The surface covered by this nanobody is a patchwork of loops, helices and strands on a sulfotransferase domain-containing protein from Actinomycetes, with charged side chains, nonpolar side chains and exposed backbone all on offer. All structures and binding outcomes described here are model predictions rather than measurements.

Target sequence: MRERVPAPVKRIVHFGSRSYGRITAPARMLPSFLICGGQRCGTTSLYRALSAHPVVLKAVLHKGVHYFDTSYHRGMAWYRGHFPLQRTAMKVEQRYGVPAQTFESSPYYMYHPHAVARIARDLPTVRLVVLVRDPVERAYSHHAHELARGFESEPSFAKVLALEPDRLRGQEERLLADPTYYSFAHQHHAYRARGEYARYLAEMAQRVGRERILVVESERFFTDPSSVYAEVLDFLDLPRSTPGLRPPQRPAPPRRDGRGRAP

Starting nanobody sequence: EVQLVESGGGVVQPGGSLRLSCAASGFTFSRYEMAWYRQAAGIERELIASITPKGLTAYVDSVKGRFTISRDNSENTMYLQMNSLRAEDTGLYYCARLNSWNPYHALWGQGTLVTVSS

Computed backbone of the complex, before any changes:
Amino acid sequence: MRERVPAPVKRIVHFGSRSYGRITAPARMLPSFLICGGQRCGTTSLYRALSAHPVVLKAVLHKGVHYFDTSYHRGMAWYRGHFPLQRTAMKVEQRYGVPAQTFESSPYYMYHPHAVARIARDLPTVRLVVLVRDPVERAYSHHAHELARGFESEPSFAKVLALEPDRLRGQEERLLADPTYYSFAHQHHAYRARGEYARYLAEMAQRVGRERILVVESERFFTDPSSVYAEVLDFLDLPRSTPGLRPPQRPAPPRRDGRGRAP
Amino acid sequence: EVQLVESGGGVVQPGGSLRLSCAASGFTFSRYEMAWYRQAAGIERELIASITPKGLTAYVDSVKGRFTISRDNSENTMYLQMNSLRAEDTGLYYCARLNSWNPYHALWGQGTLVTVSS
Repeated sequence: MRERVPAPVKRIVHFGSRSYGRITAPARMLPSFLICGGQRCGTTSLYRALSAHPVVLKAVLHKGVHYFDTSYHRGMAWYRGHFPLQRTAMKVEQRYGVPAQTFESSPYYMYHPHAVARIARDLPTVRLVVLVRDPVERAYSHHAHELARGFESEPSFAKVLALEPDRLRGQEERLLADPTYYSFAHQHHAYRARGEYARYLAEMAQRVGRERILVVESERFFTDPSSVYAEVLDFLDLPRSTPGLRPPQRPAPPRRDGRGRAP
Repeated sequence: EVQLVESGGGVVQPGGSLRLSCAASGFTFSRYEMAWYRQAAGIERELIASITPKGLTAYVDSVKGRFTISRDNSENTMYLQMNSLRAEDTGLYYCARLNSWNPYHALWGQGTLVTVSS
């Protein structure tokens, strides 16, 4: 036993139960693409569809890791610890003859003033997928969402729009001046500001490159999800679903809202 | 065995042109994103251009408009057309196969030297 297990491997095994993700980080995947936003634009539905693809491996704990926005101080080893093992990626590639990919979906990345620069620096070949929705519909959905989560206490949509300028005053400036600053209002109460997409998309194009960004209208996704999903797969260089690409099904299907998942 | 073999490097005057080629074997070329990296003396390799399996390209600002990456999947070959060369373009140019789940670990060729001097 002792001579068959090098010291670095033994340390990984000994710490796996308590520091599991962080200790195994060198042996884990990094994402080749991210769903960066917009919040309330259908990113959860797109996440679920992509997670069903046989060569796409989702993050192991959460759909959104929030590394590049609110948890950047935790470091790359912490981030990488959220993704599948490289051994799993190699098995998928061997089985399907297509490179495996992994991803996460953190819609605040699009809006956070540091996230896109951090992404471009740390993941220089990454592709970004963004959904954009009518700003008024997005804001309505956002307000309802924050109410339901207990992060908003004002039930009137008209009133939260009137409050927004005061709630956001100085918050972006402080975020820019101090990269460790956290703004609850900036993250949760920007009902109008997050719908002003042009500035955020321009920043993404400047930092990551326009050719590495796919922008999809949410209304198209809501009305013709198969066409949008095919467009996303083409953008990611993923094969469209065919009978020969599916792995064996597991007996415990992840049924959300009673709907099945079929790409 | 995976192999990436660069060719087309040489000595050229400022303002001149060169075309680099990268011949690939040992894997299904058409499934992988490919890239060119450049390494000047004493500096780490830098990504300068990339091209996806379907031909989507990206460039660093210092080469935009001067360099064109392309690929021929039927010949398992990637190219870099370099125009309006400058002295600061001098270096070793590496062909790379990018890794879709580990952006820090590409498979590399041996490199081809480009020297831009008067």

Residues are numbered sequentially along each chain, not by an antibody scheme. Each round makes one mutation in the parent, the best binder so far, and compares the two.

## Round 1: Thr57 to Arg

Mutating Thr57 to Arg in CDR2 is predicted to stabilize the complex. Threonine hydrogen-bonds to the target's Glu211 through both backbone and side chain. Arginine keeps the backbone bond, lies against the glutamate and forms a salt bridge with it, so charge pairing plausibly explains the gain. Elsewhere, the binder's Thr52 and Leu56 gain contact with target Arg127 and Glu211 respectively, while its Glu33 loses a salt bridge to Arg127. This variant becomes the parent.

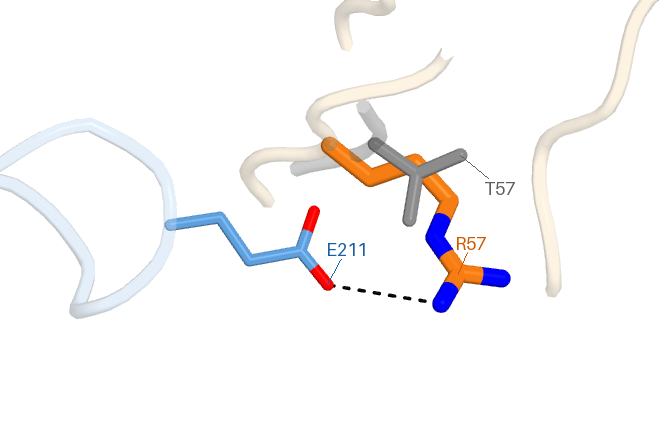
Thr57 to Arg beside target Glu211, with the old side chain in gray, the new one in orange and the target in blue. Only one of the repeated predictions is pictured each time, with dashes for its possible hydrogen bonds; the text counts only contacts that most of the models share.

## Round 2: Leu56 to Ile

Leu56 to Ile, also in CDR2, ranks lower. Leucine rests against the target's Glu211 and Phe235, whereas isoleucine reaches only Glu211. Since the two are equal in size and both nonpolar, shape is the likely difference. Leucine stays.

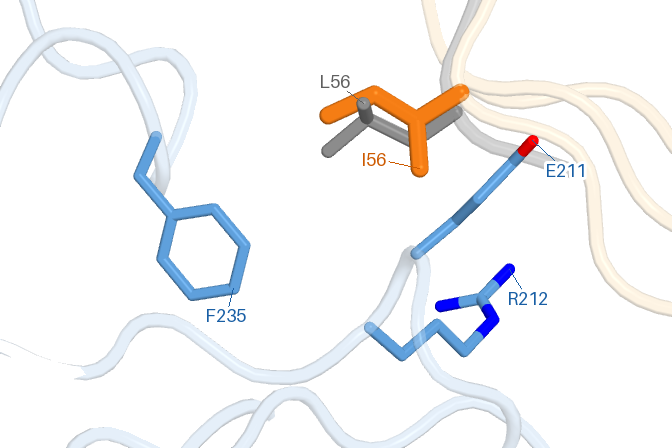
Leu56 to Ile, with target Glu211, Arg212 and Phe235.

## Round 3: Asn99 to Tyr

With Asn99 changed to Tyr in CDR3, the design is more likely to bind, by the model. Neither residue touches the target consistently, but the binder's Tyr32 now leans on target Glu93, and its Pro103 on target Leu123 and Pro124. The ring may act indirectly by settling the loop. Tyr99 is carried forward.

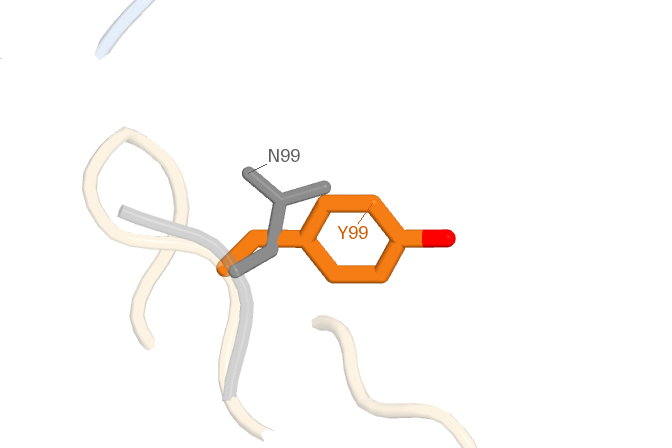
Asn99 to Tyr, with the old binder overlaid on the new pose and no target residue near enough to draw.

## Round 4: Leu56 to Ile

On the parent carrying Tyr99, Leu56 to Ile ranks far lower. This time isoleucine retains target Glu211 and Phe235 and adds Arg212, yet the binder's Arg31 loses its hold on target Gly97, and its Thr52 leaves target Arg127. Losing Phe235 therefore cannot explain both isoleucine results. The parent is unchanged.

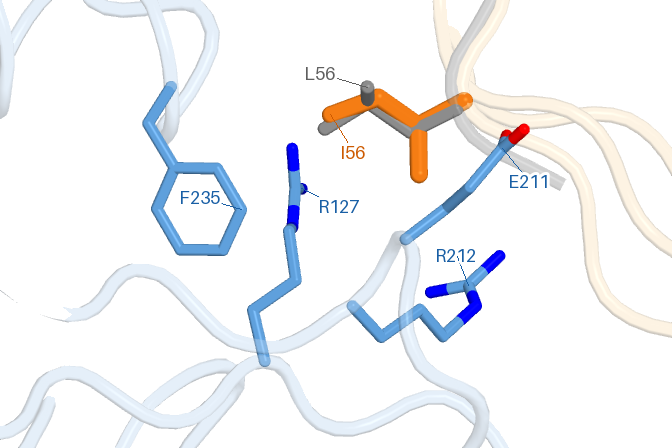
Leu56 to Ile among target Arg127, Glu211, Arg212 and Phe235.

## Round 5: Trp101 to Phe

Trp101 to Phe in CDR3 is predicted to destabilize the complex greatly. Tryptophan nestles against the target's Met29, Gln86 and Ala89, while its backbone hydrogen-bonds to that of Leu30. With phenylalanine, the model cannot place the binder reliably, suggesting that the smaller ring covers too little surface to anchor the loop. Tryptophan is retained.

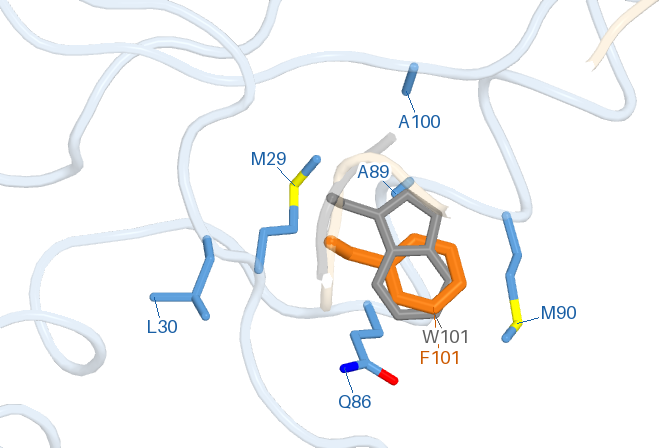
Trp101 to Phe, with target Met29, Leu30, Gln86 and Ala89.

## Round 6: Leu56 to Thr

Changing Leu56 to Thr makes the design much less likely to bind, by the model, and is not kept. Threonine touches target Glu211 but misses Phe235, and packing also lapses between binder Tyr32 and target Glu93 and between binder Thr52 and target Arg127. Threonine and isoleucine both branch at the beta carbon, a shape this position seems to tolerate poorly.

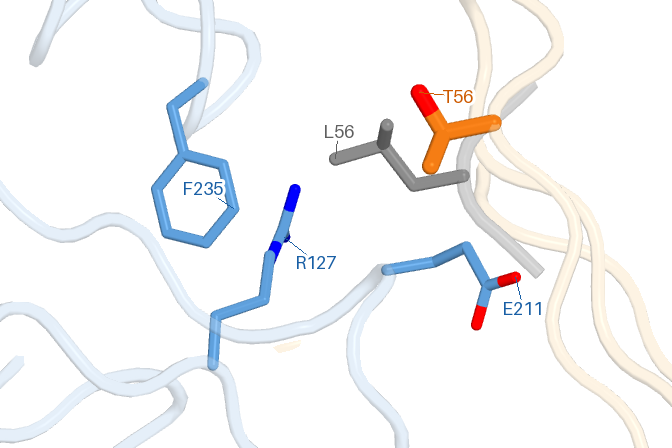
Leu56 to Thr near target Arg127, Glu211 and Phe235.

## Round 7: Ser100 to Tyr

The CDR3 mutation Ser100 to Tyr ranks far below the parent. Serine hydrogen-bonds to the backbone of target Ala100. Tyrosine trades this for packing against target Ser32, Pro99 and Gln101 and a hydrogen bond to Asp237, while the binder's Arg31, Tyr32 and Pro103 each lose some packing. Its bulk probably disturbs a close fit, and serine remains.

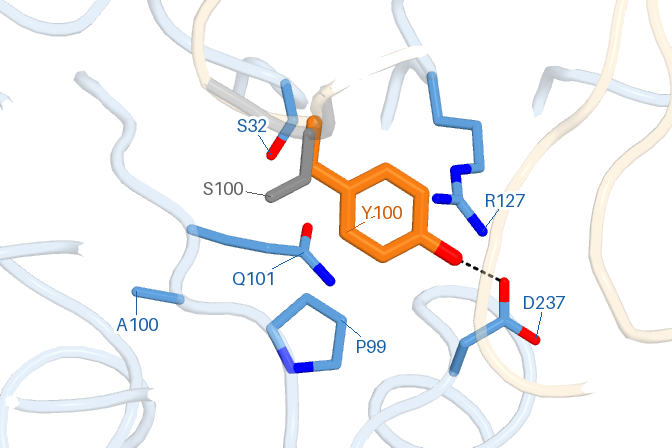
Ser100 to Tyr, with target Ser32, Pro99, Ala100, Gln101 and Asp237.

## Round 8: Pro53 to Arg

Strong destabilization is predicted for Pro53 to Arg in CDR2. Arginine keeps proline's contact with target Asp237 and adds a salt bridge to it. However, binder Arg57 loses its salt bridge and backbone bond to target Glu211, and binder Thr52 parts from target Arg127. Proline, which stays, may hold the loop in the shape those interactions need.

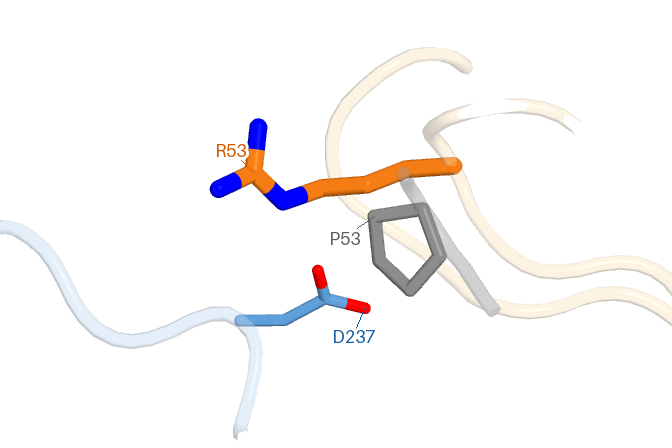
Pro53 to Arg next to target Asp237.

## Round 9: Glu33 to Trp

By the model, Glu33 to Trp in CDR1 leaves the design far less likely to bind. Glutamate forms a salt bridge with the target's Arg212, whereas the variant has no dependable placement from which to read contacts. Lost charge, added bulk or both could be responsible. The parent stands.

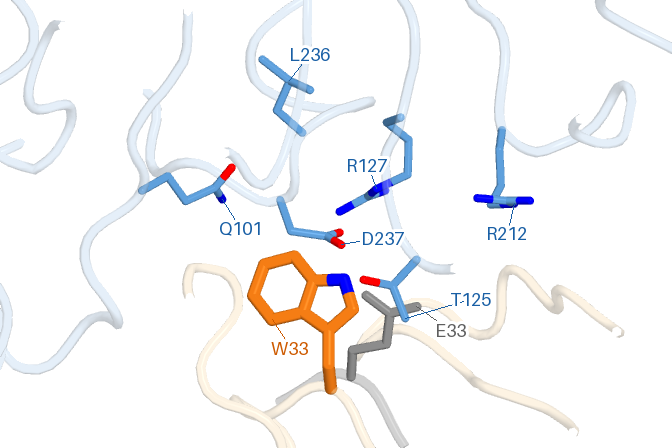
Glu33 to Trp, with target residues including Arg127 and Arg212.

## Round 10: Thr52 to Tyr

Thr52 to Tyr in CDR2 ranks much lower and is set aside. The compact threonine sits against target Arg127, but with tyrosine the predicted arrangement of the chains becomes uncertain. There may be no room here for an aromatic ring.

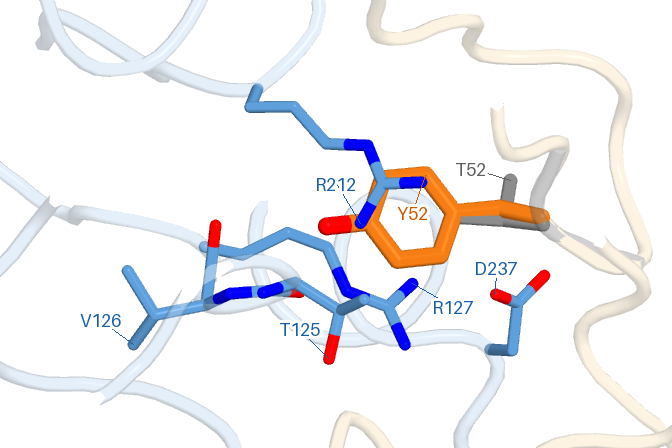
Thr52 to Tyr, overlaid on the earlier design's pose, with target Thr125, Val126, Arg127, Arg212 and Asp237.

## Round 11: His105 to Ile

His105 to Ile in CDR3 ranks higher and enters the parent. Neither side chain makes a persistent contact with the target, and the only change is that binder Pro103 no longer touches target Leu123. The contacts do not explain this gain.

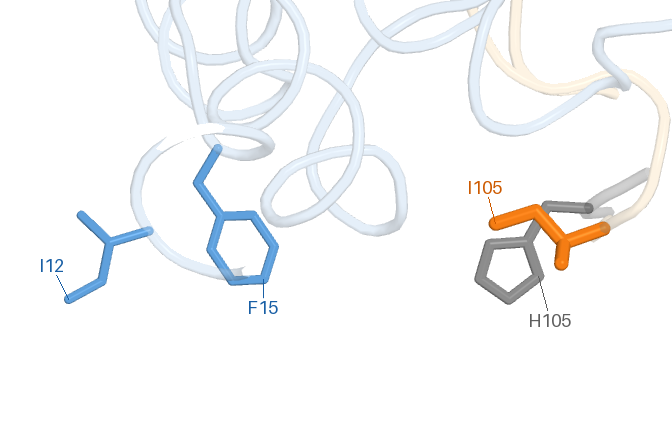
His105 to Ile, with target Ile12 and Phe15.

## Round 12: Arg57 to Tyr

Mutating Arg57 to Tyr is predicted to destabilize the complex. Tyrosine still lies against target Glu211, but without the salt bridge or backbone hydrogen bond, and binder Lys54 loses its backbone bond to target Asp237. As in round 1, a positive charge appears to suit this site, and arginine stays.

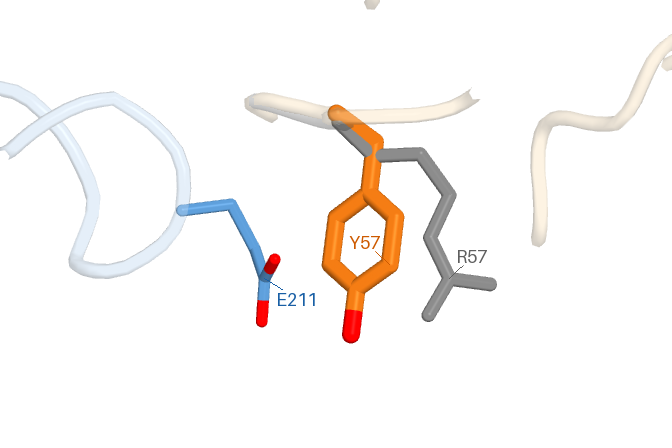
Arg57 to Tyr beside target Glu211, with the old binder overlaid on the new pose.

## Round 13: Tyr104 to Phe

Tyr104 to Phe in CDR3 makes binding less likely, by the model. Tyrosine contacts the target's Leu30 and Asp122 and hydrogen-bonds to the Asp122 backbone. Phenylalanine keeps Leu30 but exchanges Asp122 for target Phe15 and Tyr20, so the hydroxyl probably positions the ring. Binder Leu98 also leaves target Thr125, although binder Leu56 gains a backbone bond to target Arg212. The mutation is dropped.

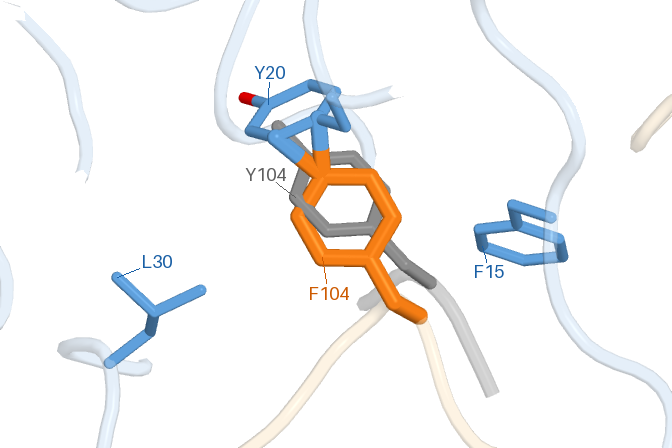
Tyr104 to Phe near target Phe15, Tyr20 and Leu30, with the old binder overlaid on the new pose.

## Round 14: Ser50 to Thr

In CDR2, Ser50 to Thr ranks below the parent. The hydrogen bond to target Arg212 survives, but the binder's Arg31, Thr52 and Arg57 lose packing against target Gly97, Arg127 and Glu211 respectively. The extra methyl group may nudge the surfaces apart. Serine is kept.

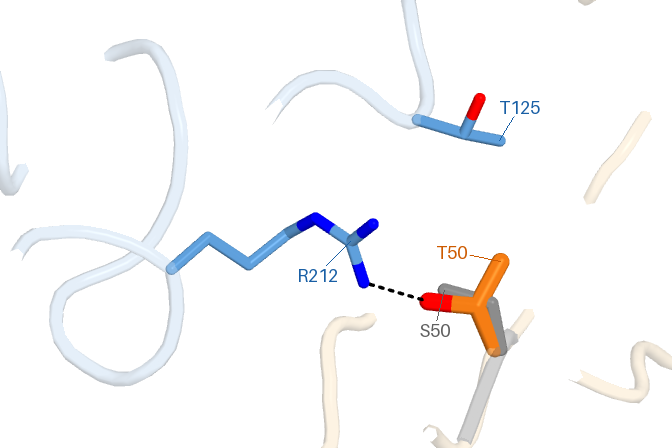
Ser50 to Thr near target Thr125 and Arg212, with the old binder overlaid on the new pose.

## Round 15: Tyr104 to Asp

A less stable complex is predicted for Tyr104 to Asp. Aspartate gives up target Leu30 and Asp122 for a salt bridge with Arg80, and the binder shifts. Its Trp101 and Asn102 gain contacts with target Ala100 and Gln86 respectively, while its Leu98 again leaves target Thr125. Both replacements suggest that the link to Asp122 matters, and tyrosine remains.

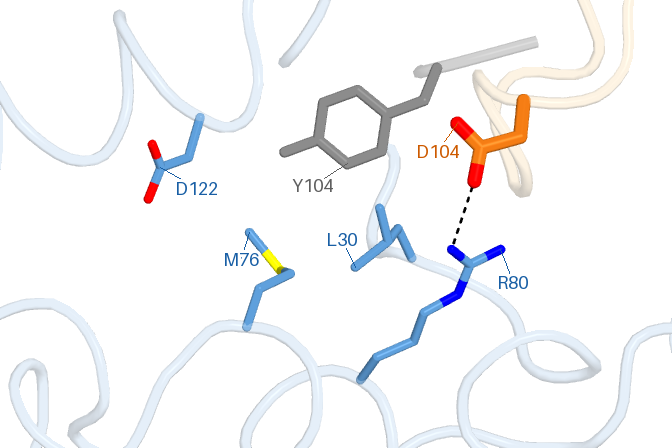
Tyr104 to Asp, with target Leu30, Met76, Arg80 and Asp122.

## Round 16: Ser50 to Asp

Ser50 to Asp ranks far lower and is not adopted. The hydrogen bond to target Arg212 becomes a salt bridge, but the binder moves. Despite gains such as a restored bridge from its Glu33 to target Arg127, its Tyr32 loses a hydrogen bond to target Glu93, and its Leu47 and Thr52 lift off target Pro124 and Arg127. Together with round 14, this suggests that small size matters more here than complementary charge.

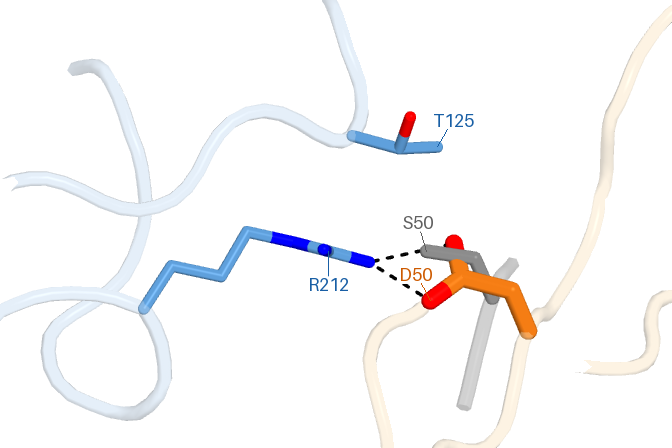
Ser50 to Asp, with target Thr125 and Arg212.

## The resulting design

The best design combines Thr57 to Arg, Asn99 to Tyr and His105 to Ile. It ranks far higher than the start, and its interface is predicted with confidence.

Final sequence: EVQLVESGGGVVQPGGSLRLSCAASGFTFSRYEMAWYRQAAGIERELIASITPKGLRAYVDSVKGRFTISRDNSENTMYLQMNSLRAEDTGLYYCARLYSWNPYIALWGQGTLVTVSS

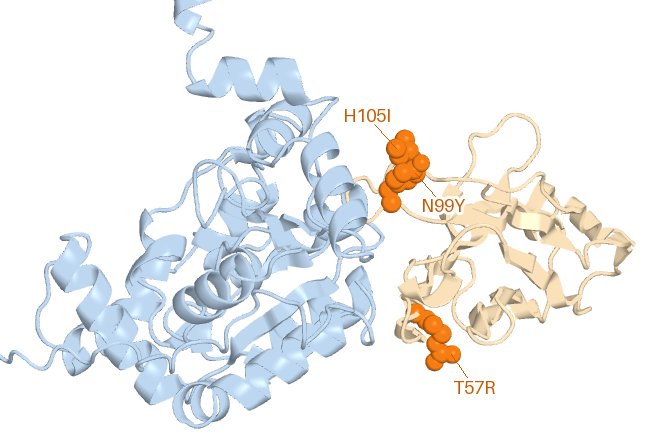
The final complex, with the target in pale blue, the binder in pale orange and the mutated side chains as orange spheres.

## What the target asks of a binder

Against the target's charged patch, the predictions favor a positive side chain at binder position 57 for Glu211 and a glutamate at 33 for Arg212. Around these pairs they favor a closely fitting CDR2, with small Ser50, compact Thr52, rigid Pro53 and a leucine at 56 instead of a beta-branched residue.

In CDR3, they favor the broad ring of Trp101 against target Met29, Gln86 and Ala89, and the hydroxyls of binder Ser100 and Tyr104 for bonding to the target's backbone. The binder's Tyr99 and Ile105 also help, without steady contacts of their own.

The predictions argue against added bulk at binder positions 33, 50, 52 and 100, a smaller ring at 101, and new salt bridges at 50, 53 or 104 that come at the cost of existing contacts.